A surface that mixes hydrophobic side chains, exposed backbone and charges of both signs poses an awkward problem: a binder must cover the nonpolar parts without burying polar groups that have no partner. Such a site, on a DUF3052 domain-containing protein from unclassified Acidobacteriota, was the target for a series of antibody Fv variants. All structures and binding outcomes were predictions, with no affinity measurements behind them.

Target sequence: MKTPVARKLGMNPGMRALIIAPPPGYLKLLAPMPDGLTVSSRADGTYPFVQIFATRLGEISTFAKKLPKHAAPNALVWISYPKKTSKVEGELSRDVIREAMKGTGWRAVSIVAIDEVWSALRFRPTAPVGSRLRRSPR

Starting Fv: VH: QVQLVQSGAEVKKPGASVKVSCKAFGYTFTFPYIHWVRQAPGQGLEWVGWISIFLDTANYAQKFQGRVTMTRDTSISTAYMELSRLRSDDTAVYYCAREDNLSRSLDIWGQGTMVTVSS VL: DIQMTQSPSSVSASVGDRVTIACRASESVGKYLNWYQQRPGKAPQLLIYAASSLQSGVPSRFSGSGSGTDFTLTINSLQPEDFATYYCQQSLSDPVTFGGGTKLEIK

Antibody residues carry the prefix H: or L: for the heavy or light chain and are numbered sequentially along each chain; target residues have no prefix. Each variant was compared with the baseline, the best design up to that point.

The first substitution, H:N101->R, lay in CDR-H3, where the asparagine hydrogen-bonded to the backbone of F53 and, through its own backbone, to T55. The change was predicted to strengthen binding, and it entered the baseline. Arginine bonded to the backbones of A21 and F53 and lay against those residues, T55 and W118, while H:T30 came to touch P24. Its greater length and multiple hydrogen-bond donors probably let it reach backbone carbonyls too far apart for asparagine to span.

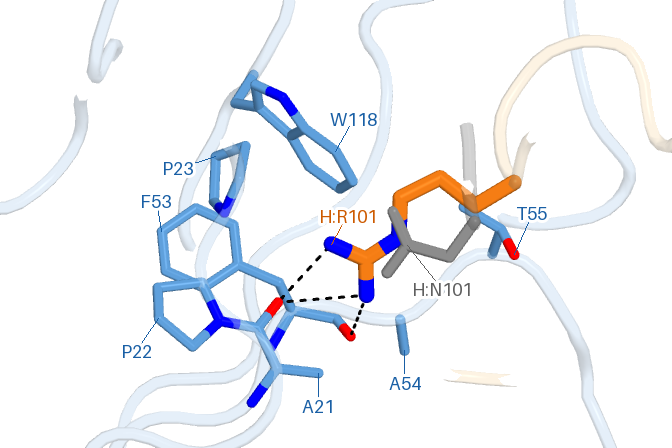
H:N101->R, with the old side chain in gray, the new one in orange and target residues, including A21, F53, T55 and W118, in blue. Here and below, any dashes link polar atoms that lie close in one sampled model; the description keeps to bonds found in a majority of the models.

In CDR-H1, H:P32->Y replaced a proline that had no persistent contact in this baseline. Computed binding went up, and the tyrosine was kept. It only grazed P24, but H:F31 now met P22, H:F54 met E59, and H:R101 formed a salt bridge with E59. The packing of H:T30 on P24, and of H:R101 on F53 and T55, was lost. The benefit may therefore have been indirect, with removal of the rigid proline allowing the loops to settle differently.

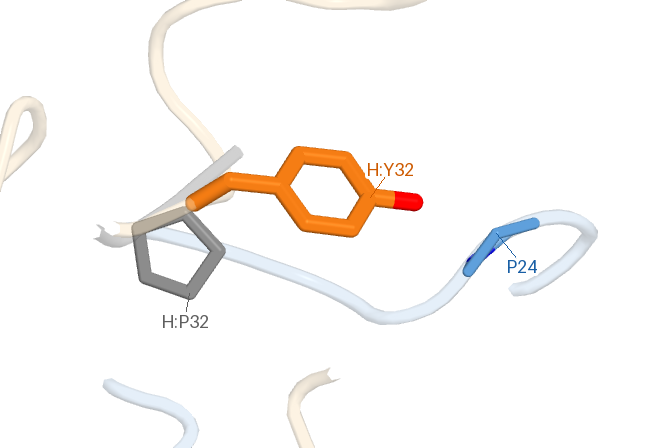
H:P32->Y beside target residue P24.

H:R104->T shortened a CDR-H3 arginine that formed a salt bridge with E91, bonded to the backbone of T55 and rested against R56 despite their like charges. The calculation strongly disfavored the variant, and arginine stayed. No reliable bound arrangement emerged, so the threonine's contacts could not be described. Presumably the long side chain's interactions with E91 and T55 were worth much more than any relief from repulsion by R56.

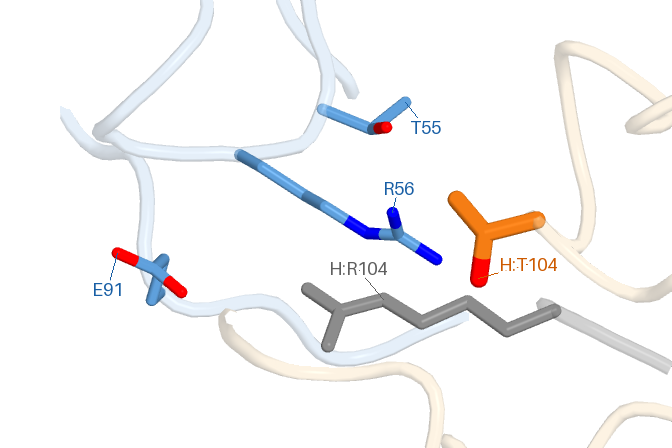
H:R104->T with target residues T55, R56 and E91.

The neighboring serine, changed in H:S103->R, made only glancing contact with V88. This substitution was predicted to be harmless but offered no clear gain, and it was not retained. Arginine likewise just brushed V88. Elsewhere H:F31 gained contacts with P23, P24 and W118, while H:R101 lost its bond to A21. The added charge apparently found no partner.

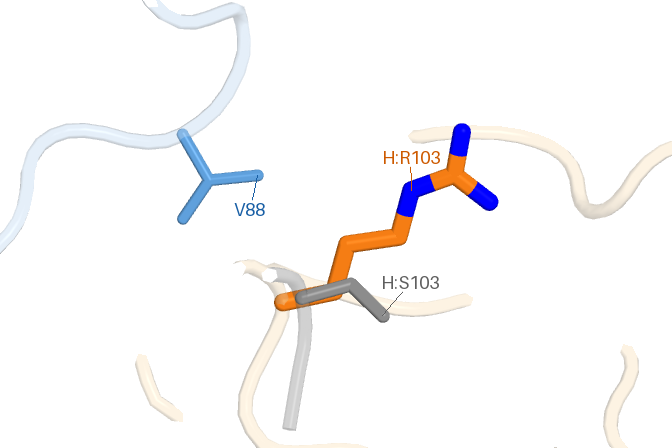
H:S103->R near target residue V88.

H:E99->D removed a methylene group from the CDR-H3 acid that paired with R56. Computed binding hardly moved, and the baseline kept glutamate. Aspartate preserved the salt bridge, while added packing by H:F31 and H:R101 accompanied the loss of hydrogen bonds from H:R101 to A21 and from H:R104 to T55. Either acid seemed long enough to reach the flexible target arginine.

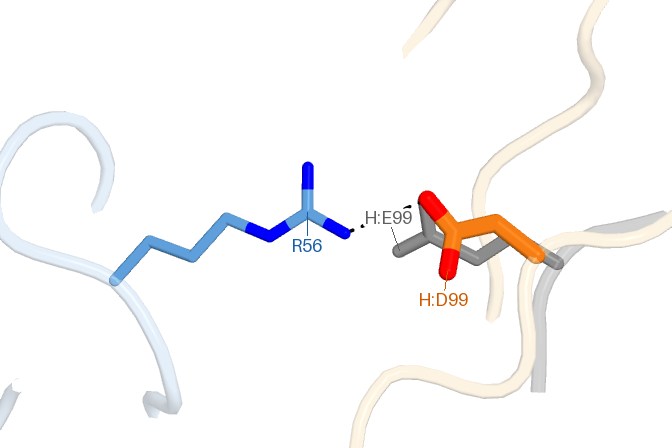
H:E99->D and target residue R56.

The CDR-H1 tyrosine replaced in H:Y33->W lay against R56 and E59 and hydrogen-bonded to the latter. Tryptophan was predicted to weaken binding and was set aside. It touched the same residues but made no bond to E59, and H:F54 shifted from A21 and E59 toward L18 and S41. The larger ring probably could not place its donor where the tyrosine hydroxyl had been, and it may have disturbed the packing nearby.

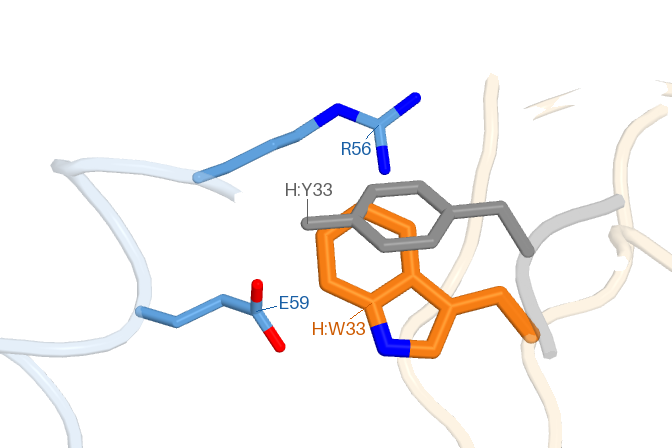
H:Y33->W with target residues R56 and E59.

H:Y33->R exchanged the same tyrosine, with its contacts to R56 and E59, for a positive side chain. Computed binding fell sharply, so tyrosine remained. Arginine did form a salt bridge with E59, but it also brought its charge close to R56. In addition, H:F54 lost contact with E59 and H:R104 lost its bond to T55. Together, the two replacements suggested that this spot between opposite charges suited a neutral ring with a well-placed donor.

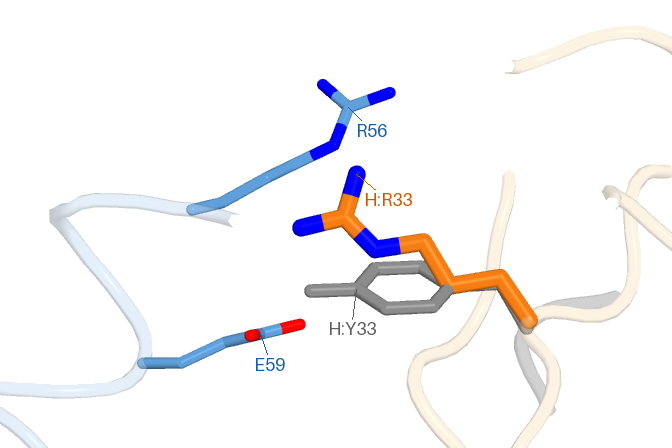
H:Y33->R with target residues R56 and E59.

H:F31->S put a small polar residue in place of a CDR-H1 phenylalanine that rested on A21 and P22. The calculation favored it, and it joined H:R101 and H:Y32 in the baseline. Serine maintained the contact with A21 and added a hydrogen bond to the backbone of P22. Although the side chains of this target loop were nonpolar, satisfying its backbone appeared to be worth more than covering it with a ring.

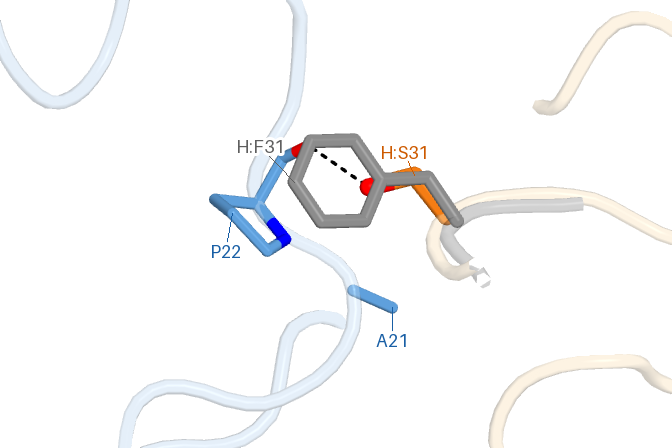
H:F31->S beside target residues A21 and P22.

In CDR-H2, H:L55->H altered a leucine that packed against E59 and T62 on a target helix and used its backbone to bond to K66. Histidine was expected to hurt binding badly and was not adopted. It only skimmed I20, I52 and E59, without the contacts to T62 and K66. H:S31 lost its packing on A21 and H:F54 its packing on E59, though H:Y32 gained packing on P24 and H:F54 on S41. A flat, polar ring was probably a poor fit where a branched aliphatic group had met the helix.

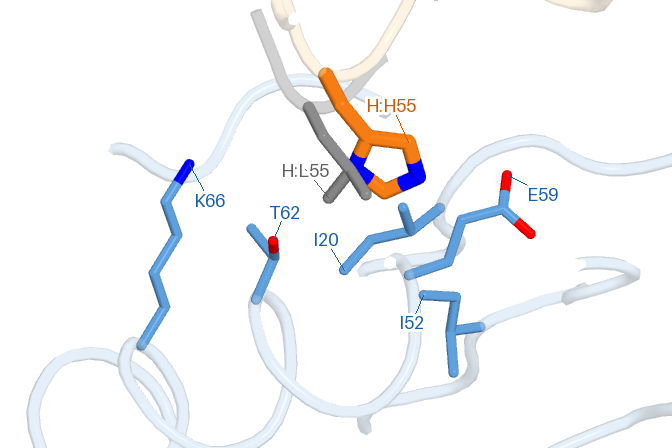
H:L55->H among target residues I20, I52, E59, T62 and K66.

The light-chain substitution L:L92->K involved a CDR-L3 leucine with no lasting contact to the target. Predicted binding was essentially unchanged, as was the baseline. Lysine made no lasting contact either, which suggested that the position lay too far from the surface for its charge to matter.

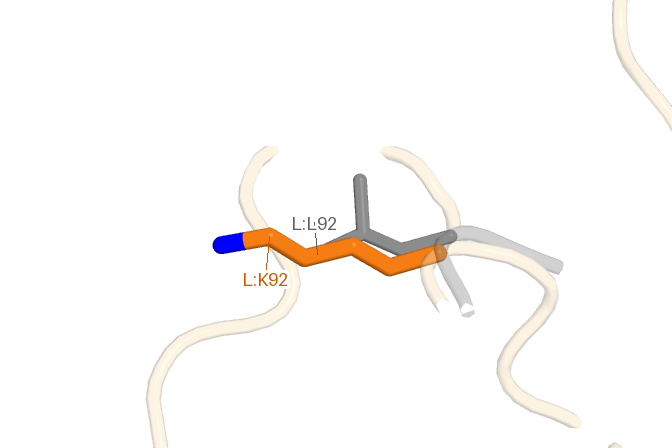
L:L92->K, with no target residue close enough to be drawn.

H:L102->I moved the branch point of a CDR-H3 side chain nestled against P82, V117 and W118. The calculation showed no real preference, and leucine was retained. Isoleucine covered the same hydrophobic patch, and the framework residue H:T74 gained a hydrogen bond to R42. The patch seemed to accept either shape of an aliphatic group this size.

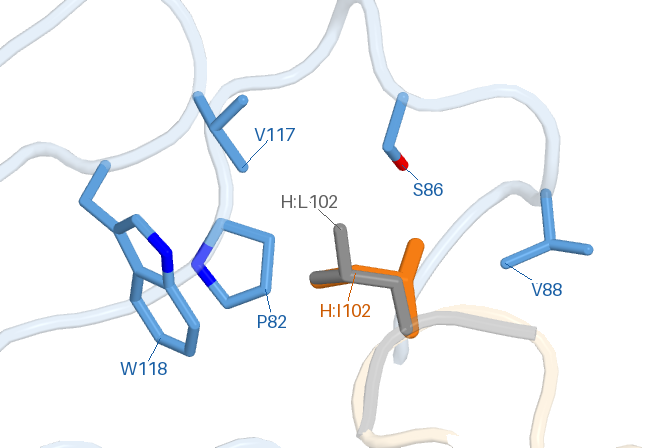
H:L102->I with target residues including P82, V117 and W118.

H:F54->W enlarged the CDR-H2 ring that contacted I20, A21 and E59. Computed binding went down, and the variant was dropped. Despite its greater surface, tryptophan packed only against I20. The fused ring likely could not adopt the orientation that let phenylalanine reach across to A21 and E59.

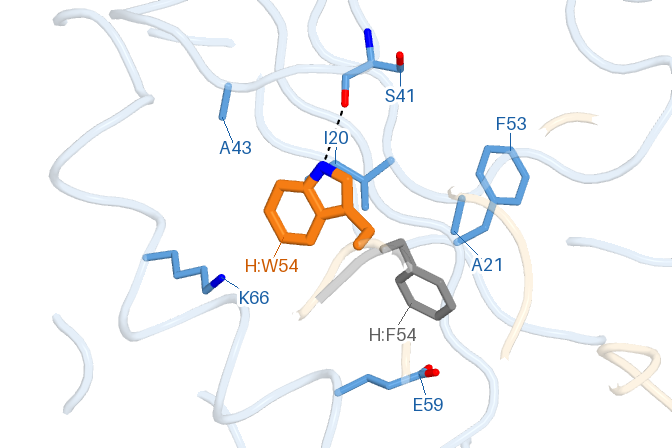
H:F54->W with surrounding target residues, including I20, A21 and E59.

In CDR-L1, L:Y32->Q replaced a tyrosine that lay along V88 and E89 and bonded to the E89 backbone. The substitution was predicted to be roughly neutral and was not carried forward. Glutamine gave up the packing but preserved the hydrogen bond, suggesting that the ring was dispensable, at least while a donor remained.

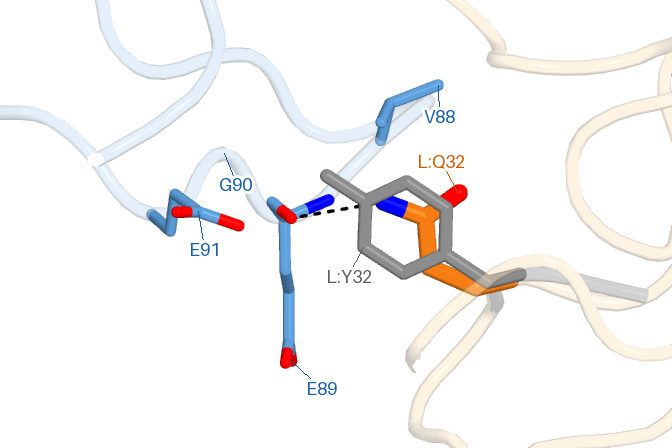
L:Y32->Q beside target residues V88, E89, G90 and E91.

H:R101->V returned to the CDR-H3 arginine, which by now bonded to the backbones of A21 and F53 and paired with E59. Valine was predicted to be very harmful, and the baseline stood. It touched only W118, and H:F54 lost its contact with E59. As in the comparison with asparagine, the position appeared to reward reach and hydrogen-bond donation, neither of which a valine side chain could supply.

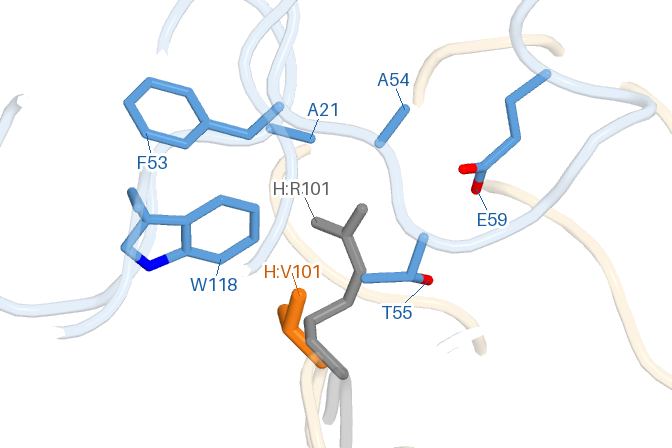
H:R101->V with target residues including A21, F53, E59 and W118.

H:A58->T added bulk and a hydroxyl at a CDR-H2 position that did not consistently touch the target. Computed binding stayed about level, and alanine was left in place. Threonine also remained out of contact. The backbone of H:R101 gained a bond to T55, but this brought no evident advantage.

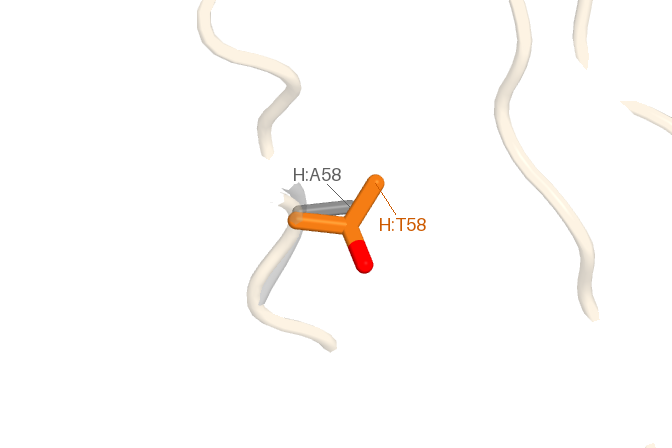
H:A58->T, with no target residue near enough to show.

H:F54->L substituted a smaller, aliphatic group for the ring lying against I20, A21 and E59. It was predicted to weaken binding greatly and was rejected. Leucine reached only I20, and the losses spread: H:Y33 no longer packed against E59, H:L55 lost its bond to K66, and H:R101 lost its salt bridge. Since tryptophan had also fared worse, hydrophobicity alone seemed insufficient. The particular size and shape of phenylalanine probably helped hold its neighbors against the helix.

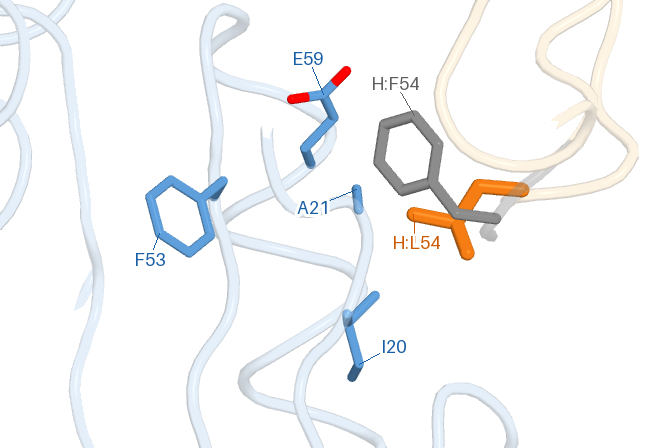
H:F54->L with target residues I20, A21, F53 and E59.

L:S53->N changed a CDR-L2 serine in marginal contact with K87. It was expected neither to help nor to hurt, and serine stayed. Asparagine had no persistent contact, while H:R101 gained a hydrogen bond to T55 and H:R104 lost its own. The light touch on K87 had probably contributed little.

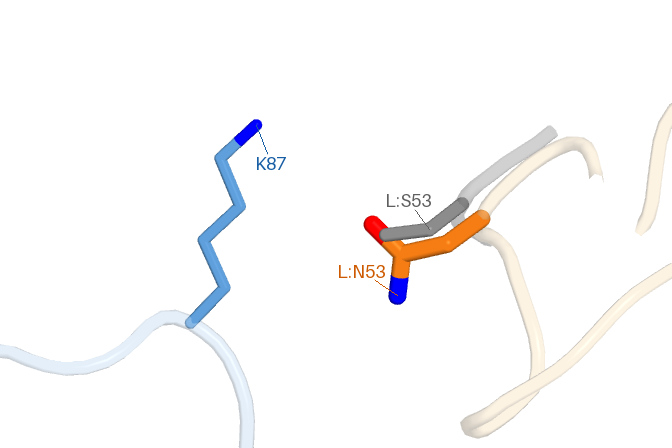
L:S53->N near target residue K87.

The best design of the series thus combined H:N101->R, H:P32->Y and H:F31->S. Its predicted binding was far stronger than that of the starting Fv, and its interface was modelled with confidence.

Final Fv: VH: QVQLVQSGAEVKKPGASVKVSCKAFGYTFTSYYIHWVRQAPGQGLEWVGWISIFLDTANYAQKFQGRVTMTRDTSISTAYMELSRLRSDDTAVYYCAREDRLSRSLDIWGQGTMVTVSS VL: DIQMTQSPSSVSASVGDRVTIACRASESVGKYLNWYQQRPGKAPQLLIYAASSLQSGVPSRFSGSGSGTDFTLTINSLQPEDFATYYCQQSLSDPVTFGGGTKLEIK

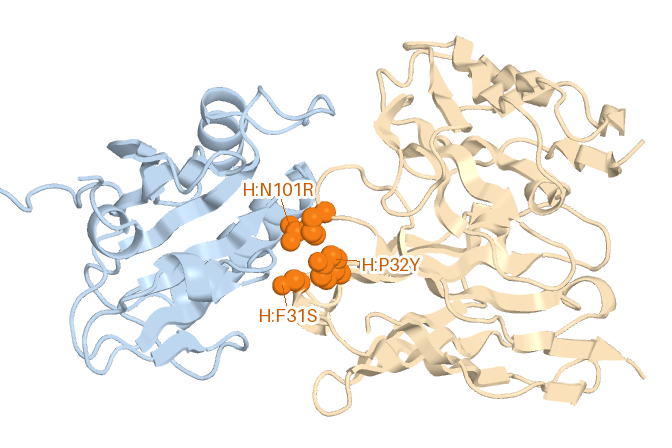
The whole final complex, with the target in pale blue, the binder in pale orange and the side chains that differ from the start as orange spheres.

Overall, the predictions favored an interface carried by the heavy chain, with hydrogen bonds to exposed target backbone and close packing around E59. They preferred a long, positive donor at H:R101 for A21, F53 and E59, a small hydroxyl residue at H:S31 for P22, and an arginine at H:R104 for T55 and E91. Around the helix they favored the neutral phenol of H:Y33, the phenyl ring of H:F54 and the aliphatic side chain of H:L55. H:Y32 was preferred to proline, apparently for its effect on other contacts.

There was more latitude where a replacement preserved the main interaction: either acid at H:E99 opposite R56, leucine or isoleucine at H:L102 on the hydrophobic patch, and tyrosine or glutamine at L:Y32 for the E89 backbone. The peripheral substitutions at H:S103, H:A58, L:S53 and L:L92 offered no clear gain. The changes to avoid, by these predictions, were shortening either interface arginine, resizing H:F54, putting a polar ring at H:L55, and replacing H:Y33 with a bulkier ring or with a positive charge beside R56.